Mutating a minibinder against invasion associated locus B protein

The target was invasion associated locus B (IalB) protein from Alphaproteobacteria.

Target sequence: MKNYLTFFIFILILTFATSSYANVEMGKWNFIKEVDYCFIGSAPVETDLPESKQRGITYILVYRINKSKDAIVQIAAGYPYKKDQNVDVTIGNVQFDFYSDDDTAWSNDDNKVIFAMKKGIKLTVKGESSRGTKTTDIYTLKGFTAAYNQLFNDC

Starting binder sequence: SLRDALLAIYRGIPKELSFKERMDAFMYLARRVDPEDVAEFVEFLRETGEVTDSESFKMYYRIQRRAAQ

Here is the predicted structure of the unmutated complex.
């Protein structure tokens, strides 16, 4: 790496990928402060995947990088998503298409999703794995607004 | 220069496409460029206002994930 800023950002992303999902819990929105970024996250309170089937770590994260004015929403279902298929995210009566990139899903408009999350009570994720397994995961939005305010007040 | 070449690639992608589509096109067109150099270019785009902080992070995330594969 030839630039300390580029090197630092690259290391940050590597560290983030290995530790962030270890701090998510069902039914809660935990706030985690790191040196150069902060995040809030949760795990599903309900899922329709049978207990006999296994999946990787399943979460939703919202994070803020370098005191940016915007936050980023990331979802993982614990499996690689089916290529070229949107992930369906629904909050109340509003549906959002998330695009997938291997095992994560992202929004084209994080601000609209976050606005809906602040007003909603639950968030439903419908995804399909690369192997054809379909899942519906439900997250609580109780406590989301308070945790989101921590991203900007305490980060 | 490499920066000029990457900038020409980036600015040649139609503006009416969504960010996801533009990111996919850019990453494909720059796929043979060293990941460190692509990341430096993404920082340049962020610094000059061509992309937002959120957009640059999504590009960094993809660069890192592909480099790890």
């Amino acid at each position: 790496m030839k630039n300390y800023l580029t090197f630092f950002i690259f290391i940050l992303i590597l560290t983030f990928a290995t530790s962030s999902y270890a701090n998510v819990e069902m039914g809660k929105w935990n706030f985690i402060k790191e040196v150069d970024y902060c995040f809030i996250g949760s795990a599903p309170v309900e899922t329709d995947l049978p207990e006999s089937k296994q999946r990787g770590i399943t979460y939703i994260l919202v994070y803020r990088i370098n005191k940016s004015k915007d936050a980023i929403v990331q979802i993982a279902a614990g499996y690689p998503y089916k290529k070229d298929q949107n992930v369906d995210v629904t909050i109340g009566n509003v549906q959002f298409d998330f695009y997938s990139d291997d095992d994560t899903a992202w929004s084209n408009d994080d601000n609209k999703v976050i606005f809906a999350m602040k007003k909603g009570i639950k968030l439903t994720v419908k995804g399909e794995s690369s192997r054809g397994t379909k899942t519906t995961d439900i997250y609580t939005l109780k406590g989301f607004t308070a945790a989101y305010n921590q991203l900007f007040n305490d980060c | 220069s490499l920066r000029d070449a990457l900038l020409a690639i980036y600015r040649g992608i139609p503006k009416e496409l969504s960010f996801k589509e533009r990111m996919d096109a850019f990453m494909y067109l720059a796929r043979r460029v060293d990941p460190e150099d692509v990341a430096e270019f993404v920082e340049f785009l962020r610094e000059t206002g061509e992309v937002t902080d959120s957009e640059s992070f999504k590009m960094y995330y993809r660069i890192q994930r592909r480099a790890a594969q």

All structures and changes in binding described here were predicted computationally, and none was confirmed by measurement.

Carrying M23S/D53Y/F57L/K58L, the binder was probably a far weaker one than the starting design, which remained the reference, or best design so far. No reliable pose emerged. In the binder's fourth helix, F57 had rested against target I13, Y63, I65, I72 and W106, while K58 had lain along W106, hydrogen-bonded to the S107 backbone and paired with D110. Leucine offers neither ring nor charge, a plausible cause, although binder M23 and D53 had also touched the target, at Y99 and S68.

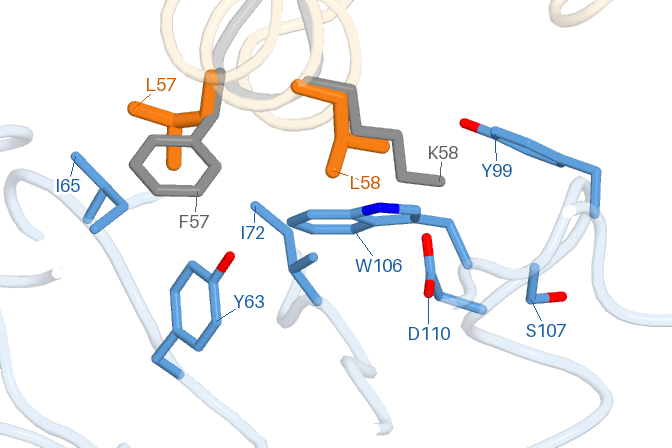
Binder F57L and K58L, overlaid on the earlier pose near target Y63, I65, I72, W106 and D110, with old side chains gray, new ones orange and target residues blue. Dashes in these pictures mark polar contacts in a single prediction; some don't hold up in repeat predictions, and the text doesn't count them.

With M27L/R62S in place, the binder was predicted to outperform the reference, and it took over that role. Position 27, in the second helix, made no lasting contact before or after, and serine at 62 gave up a salt bridge to target D101. The pose shifted, bringing binder F19 against target N108 and binder D53 to the backbone of target K69. The gain may have come from this resettling rather than from either new side chain's contacts.

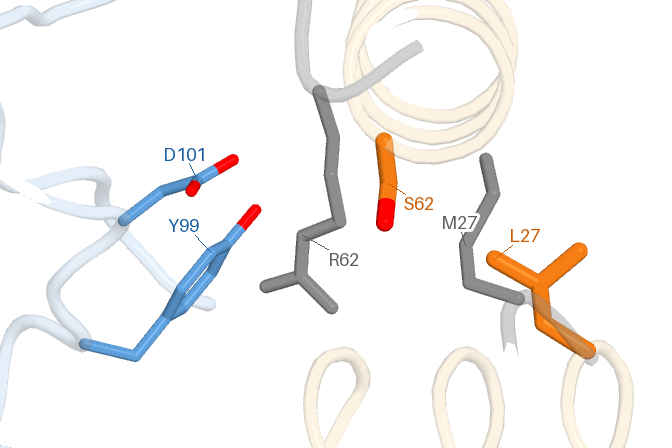
Binder R62S and M27L, with target Y99 and D101.

The F19H/K20E/D34E/R65Q mutant was expected to bind much less avidly than the reference. It could not be placed with confidence. Binder F19 and K20 had met the target around Y99 and N108, and R65 had formed salt bridges with target D101 and D102, whereas loop residue D34 had no steady partner. Removing positive charges and adding a negative one probably suited this acidic stretch of the target poorly.

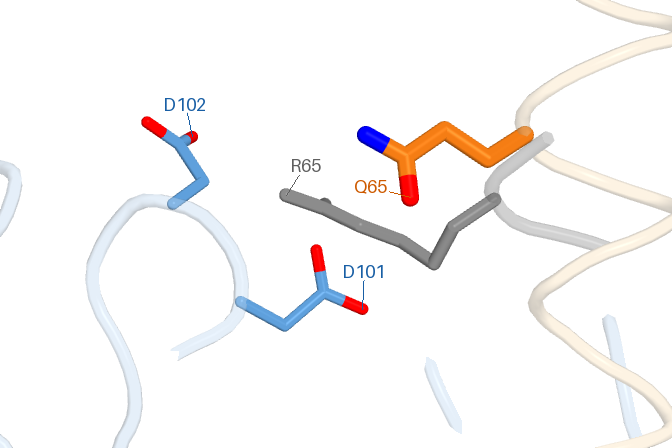
Binder R65Q, overlaid on the earlier pose beside target D101 and D102.

The predicted change in binding for T52H/R65Y was a large decrease, and the pose was uncertain. Binder T52, in a loop, had only grazed target D70. Tyrosine at 65 could not replace arginine's salt bridges to target D101 and D102, so lost charge was the likelier explanation, though it was not tested alone.

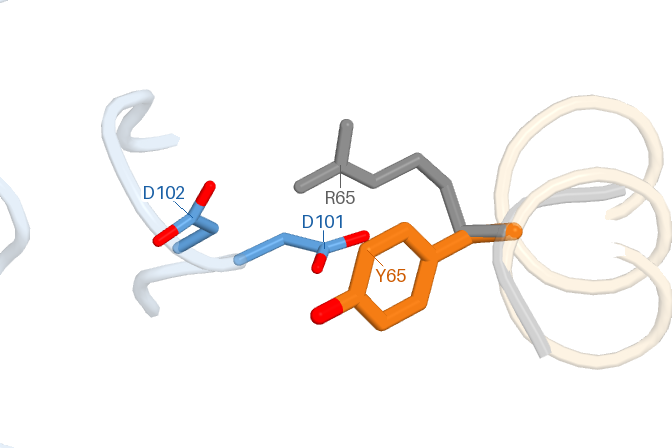
Binder R65Y, overlaid on the earlier pose beside target D101 and D102.

Y60I/Y61F greatly stabilized the modelled complex, and this variant became the reference. In the fourth helix, I60 kept the tyrosine's contact with target I9. F61 still met target I13 and W106, but exchanged D101 for Q74. The pose shifted, and binder K20 gained a salt bridge to target D101 and a hydrogen bond to the S100 backbone. Shedding hydroxyl groups may have suited this largely nonpolar surface, but the two mutations' contributions could not be separated.

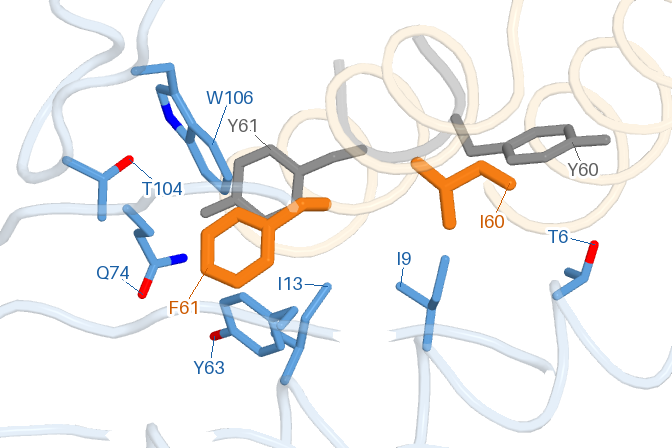
Binder Y61F and Y60I, with target I9, I13, Y63, Q74 and W106.

For the F57L/Q64I variant, binding probably deteriorated sharply, and no dependable pose was found. Binder F57 had nestled among target I9, L12, Y63, I65, I72 and W106, and Q64 had leaned on target F10 and I13. Both replacements were hydrophobic, which suggested that this surface needed a particular shape and reach as well as nonpolar character.

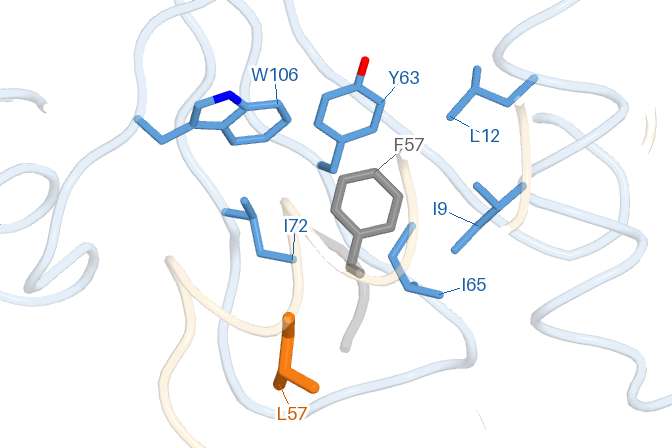
Binder F57L, overlaid on the earlier pose among target I9, L12, Y63, I65, I72 and W106.

Carrying A5E/E16S/Y28E/R65K, the binder was probably stronger than the reference, and all four mutations were carried forward. Binder positions 5, 16 and 28 had no stable contact with the target in either form. Lysine at 65 preserved the salt bridge that arginine had by then formed with target D103, while binder R66 lost its bridge to D101. The contacts did not explain the gain, but indicated that either basic residue could serve at 65.

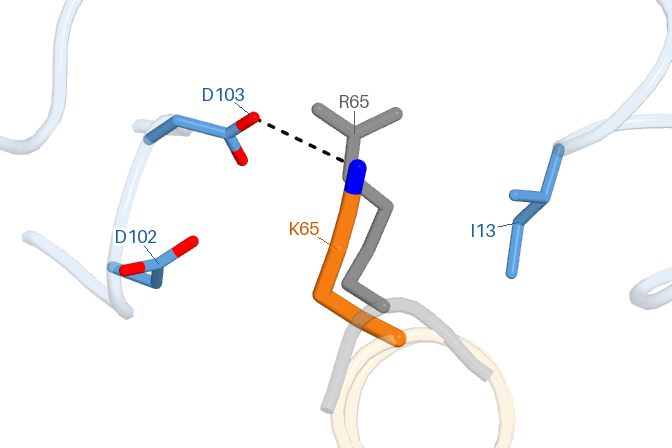
Binder R65K, with target I13, D102 and D103.

With R32G/V51I in place, the binder roughly matched the reference in the prediction, and the mutations were not kept. Both lay in binder loops and made no persistent target contact before or after, consistent with their small effect.

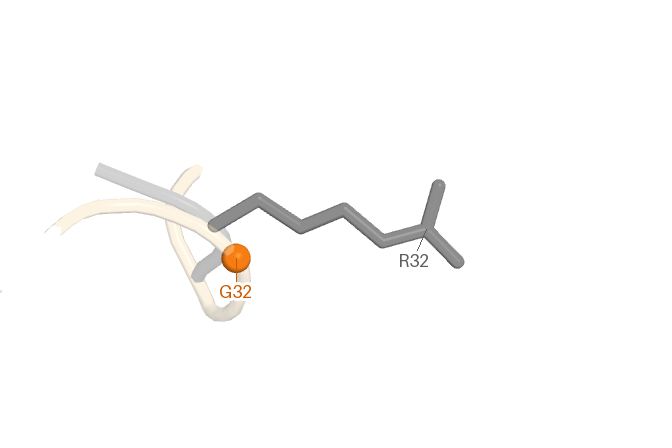
Binder R32G, with no target residue close enough to be drawn.

The D24T/E43Q mutant was expected to bind less avidly than the reference. Threonine removed a like-charge approach between binder D24, in the second helix, and target D101, which might have seemed helpful. However, binder K20 lost its salt bridge to that same aspartate, so D24 may have helped position the lysine. Glutamine at 43, in the third helix, also lost a faint contact with target L5.

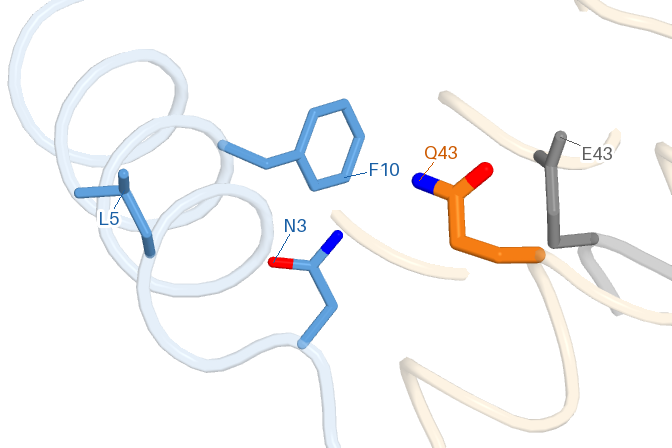
Binder E43Q, with target N3, L5 and F10.

For M23Y/F61I, the computed change was a steep fall in binding. The binder adopted a different pose, in which I61 still touched target W106 but no longer Q74, and Y23 lacked methionine's slight contacts with target Y99 and D101. A short, branched side chain may have been a poor substitute for the flat ring at 61, although the bulkier residue at 23 could also have moved the binder.

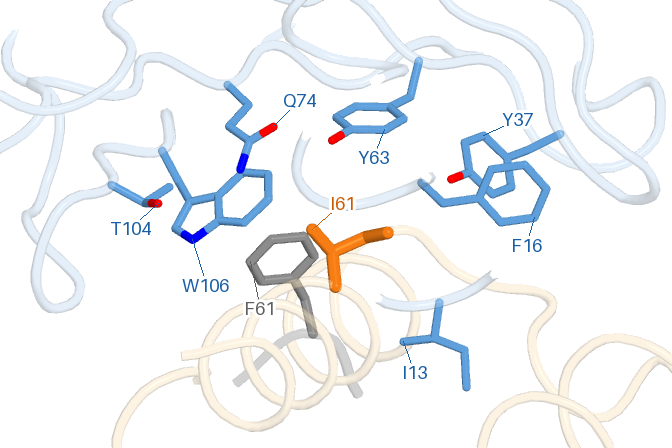
Binder F61I, with target I13, Y63, Q74 and W106.

A39L/D53Q/S54W/F57M was predicted to destabilize the complex severely, and the binder's position was unresolved. Binder A39 and D53 had only brushed the target, but S54 had sat against target I72 and hydrogen-bonded to D110. Tryptophan was probably too large for that place, while flexible methionine at 57 lacked the ring that had occupied the neighboring hydrophobic patch.

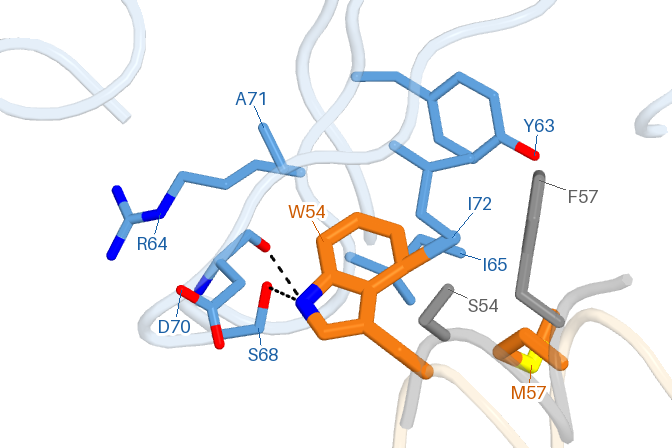
Binder F57M and S54W, with target Y63, I65, S68, D70 and I72.

For the F57I/Q69M variant, binding probably worsened greatly. Binder I57 reached target I65 and I72 but lost I9, L12, Y63 and W106, a direct illustration of how much more surface phenylalanine had covered. At the binder's C-terminus, methionine still touched target D102 but could not keep glutamine's hydrogen bond to it.

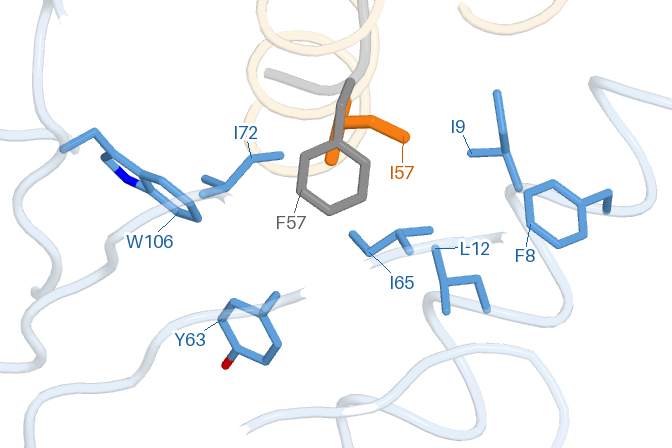
Binder F57I, with target I9, L12, Y63, I65, I72 and W106.

Carrying E43H/Q64M, the binder was probably much weaker than the reference, and it had no well-defined pose. Binder E43 had been marginal, just reaching target L5, whereas Q64 had lain against target I9, F10 and I13. As with isoleucine earlier, a more hydrophobic residue at 64 brought no evident benefit despite these nonpolar neighbors. The contacts did not show why.

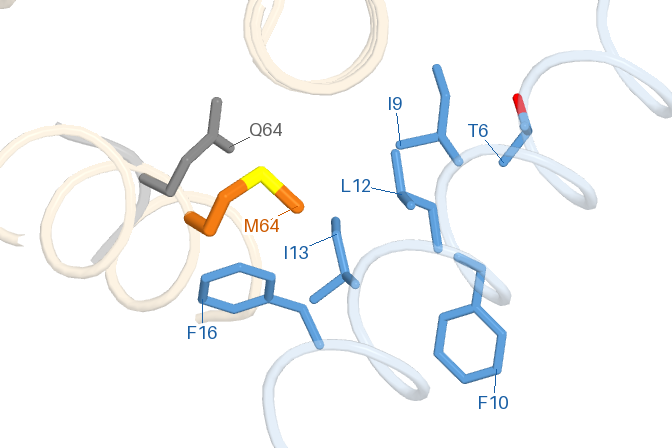
Binder Q64M, with target I9, F10, L12 and I13.

With E40H/R66Y in place, the binder was predicted to underperform the reference by a wide margin, and its placement was unreliable. Binder E40 had only skimmed target K2 and T6, and R66 had skimmed D101. Such light contacts did not account for the loss, though both original charges were opposite to a nearby target charge and may have helped at longer range.

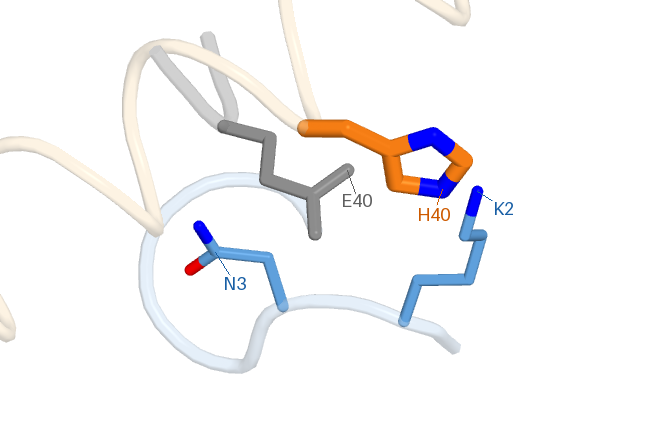
Binder E40H, overlaid on the earlier pose near target K2 and N3.

The K20N/D24R/E43N/S56Y mutant was expected to bind far less avidly, and it yielded no trustworthy pose. Binder K20 had lain against target Y99 while bonding to the S100 backbone and D101, a combination that short, neutral asparagine was unlikely to reproduce. Arginine at 24, though complementary in charge to target D101, did not rescue the variant. Binder positions 43 and 56 had made little or no contact.

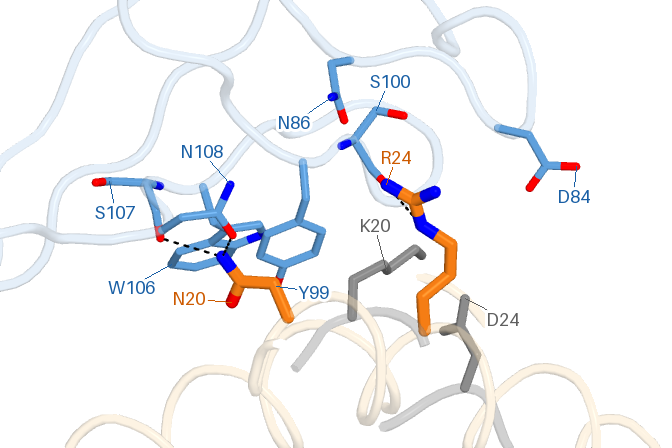
Binder K20N and D24R, with target Y99, S100, W106 and N108.

The computed effect of A39G/F57Y/I60Q/K65M was a large drop in binding, with no convincing pose. The mutations put polar groups at binder positions 57 and 60, which had faced hydrophobic target residues such as I9, and removed the charge that had paired with target D103. Glycine may also have loosened the binder's third helix. Any of these could have contributed.

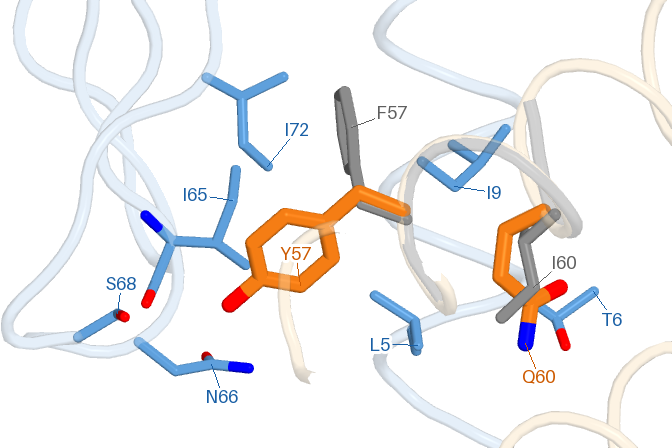
Binder F57Y and I60Q, overlaid on the earlier pose near target L5, I9, I65 and I72.

F19I/E43D/F57L/K58R strongly destabilized the modelled complex. Binder L57 retained target Y63, I65, I72 and W106 but lost I9 and L12. R58 stayed on target W106 but left S107 and D110 for Y99 and D101, and binder K20 lost its bonds to S100 and D101, perhaps displaced by the arginine. Binder I19 no longer met target Y99. New contacts, from binder D43 to target N3 and binder K65 to target D102, did not compensate.

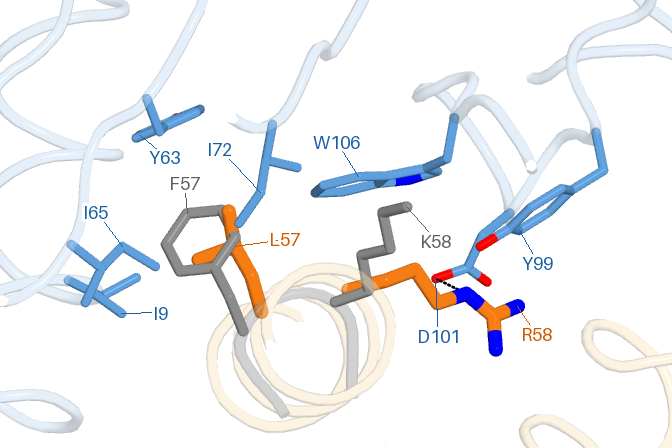
Binder F57L and K58R, with target I9, Y63, I65, I72, Y99, D101 and W106.

For the M23I/K58S variant, binding probably declined steeply, and the pose was indeterminate. Binder M23 had been peripheral, so suspicion fell mainly on position 58. Serine had neither lysine's long chain to lie along target W106 nor its charge to pair with D110.

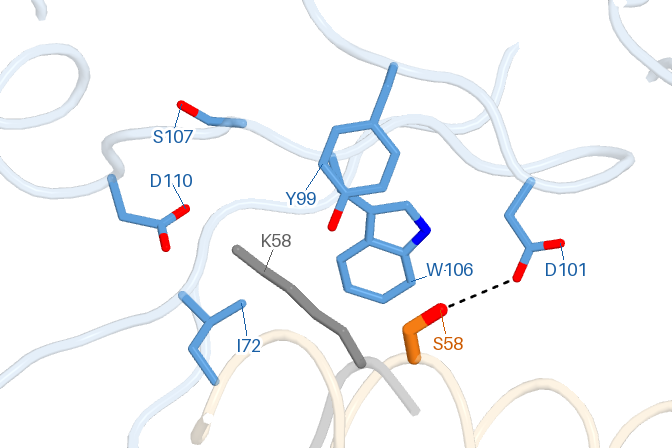
Binder K58S, with target W106, S107 and D110.

The best design overall therefore carried A5E/E16S/M27L/Y28E/Y60I/Y61F/R62S/R65K. It was predicted to bind far better than the starting design, with a confidently modelled interface.

Final binder sequence: SLRDELLAIYRGIPKSLSFKERMDAFLELARRVDPEDVAEFVEFLRETGEVTDSESFKMIFSIQKRAAQ

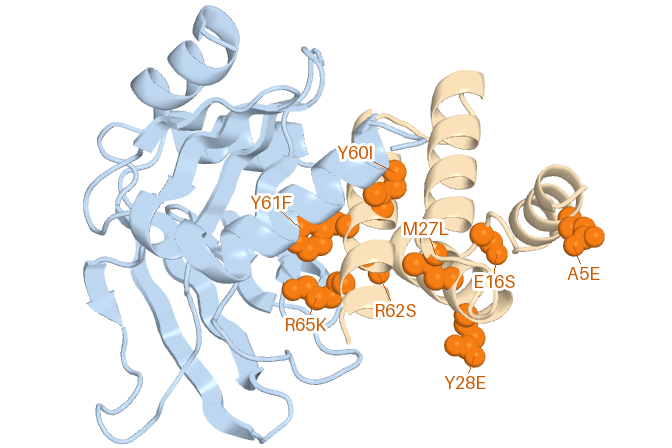
The whole final complex, with the target pale blue, the binder pale orange and side chains that differ from the start shown as orange spheres.

The predictions favored a binder whose fourth helix presented a closely fitted hydrophobic face. F57 lay at its center, spanning target I9, L12, Y63, I65, I72 and W106. It was supported by an aromatic F61 against target Q74 and W106, an aliphatic I60 against L5 and I9, and Q64 against I9, F10 and I13. A small polar S54 fitted beside target I72 and hydrogen-bonded to D110.

Around this core, the predictions favored long, positive side chains facing the target's aspartates: lysine at 58 for D110, lysine at 20 for D101, and lysine or arginine at 65 for the D101 to D103 stretch. Not every nearby position needed a charge, since in the final model binder S62 and Q69 hydrogen-bonded to target D101 and D102. Binder F19 added a contact with target Y99.

The changes to avoid, by these predictions, were replacing F57 or K58, even conservatively, removing the positive charge at 20 or 65, losing the ring at 61, adding bulk at 54 and making 64 more hydrophobic. Because every variant combined mutations, these preferences remained inferences from contacts and recurring patterns.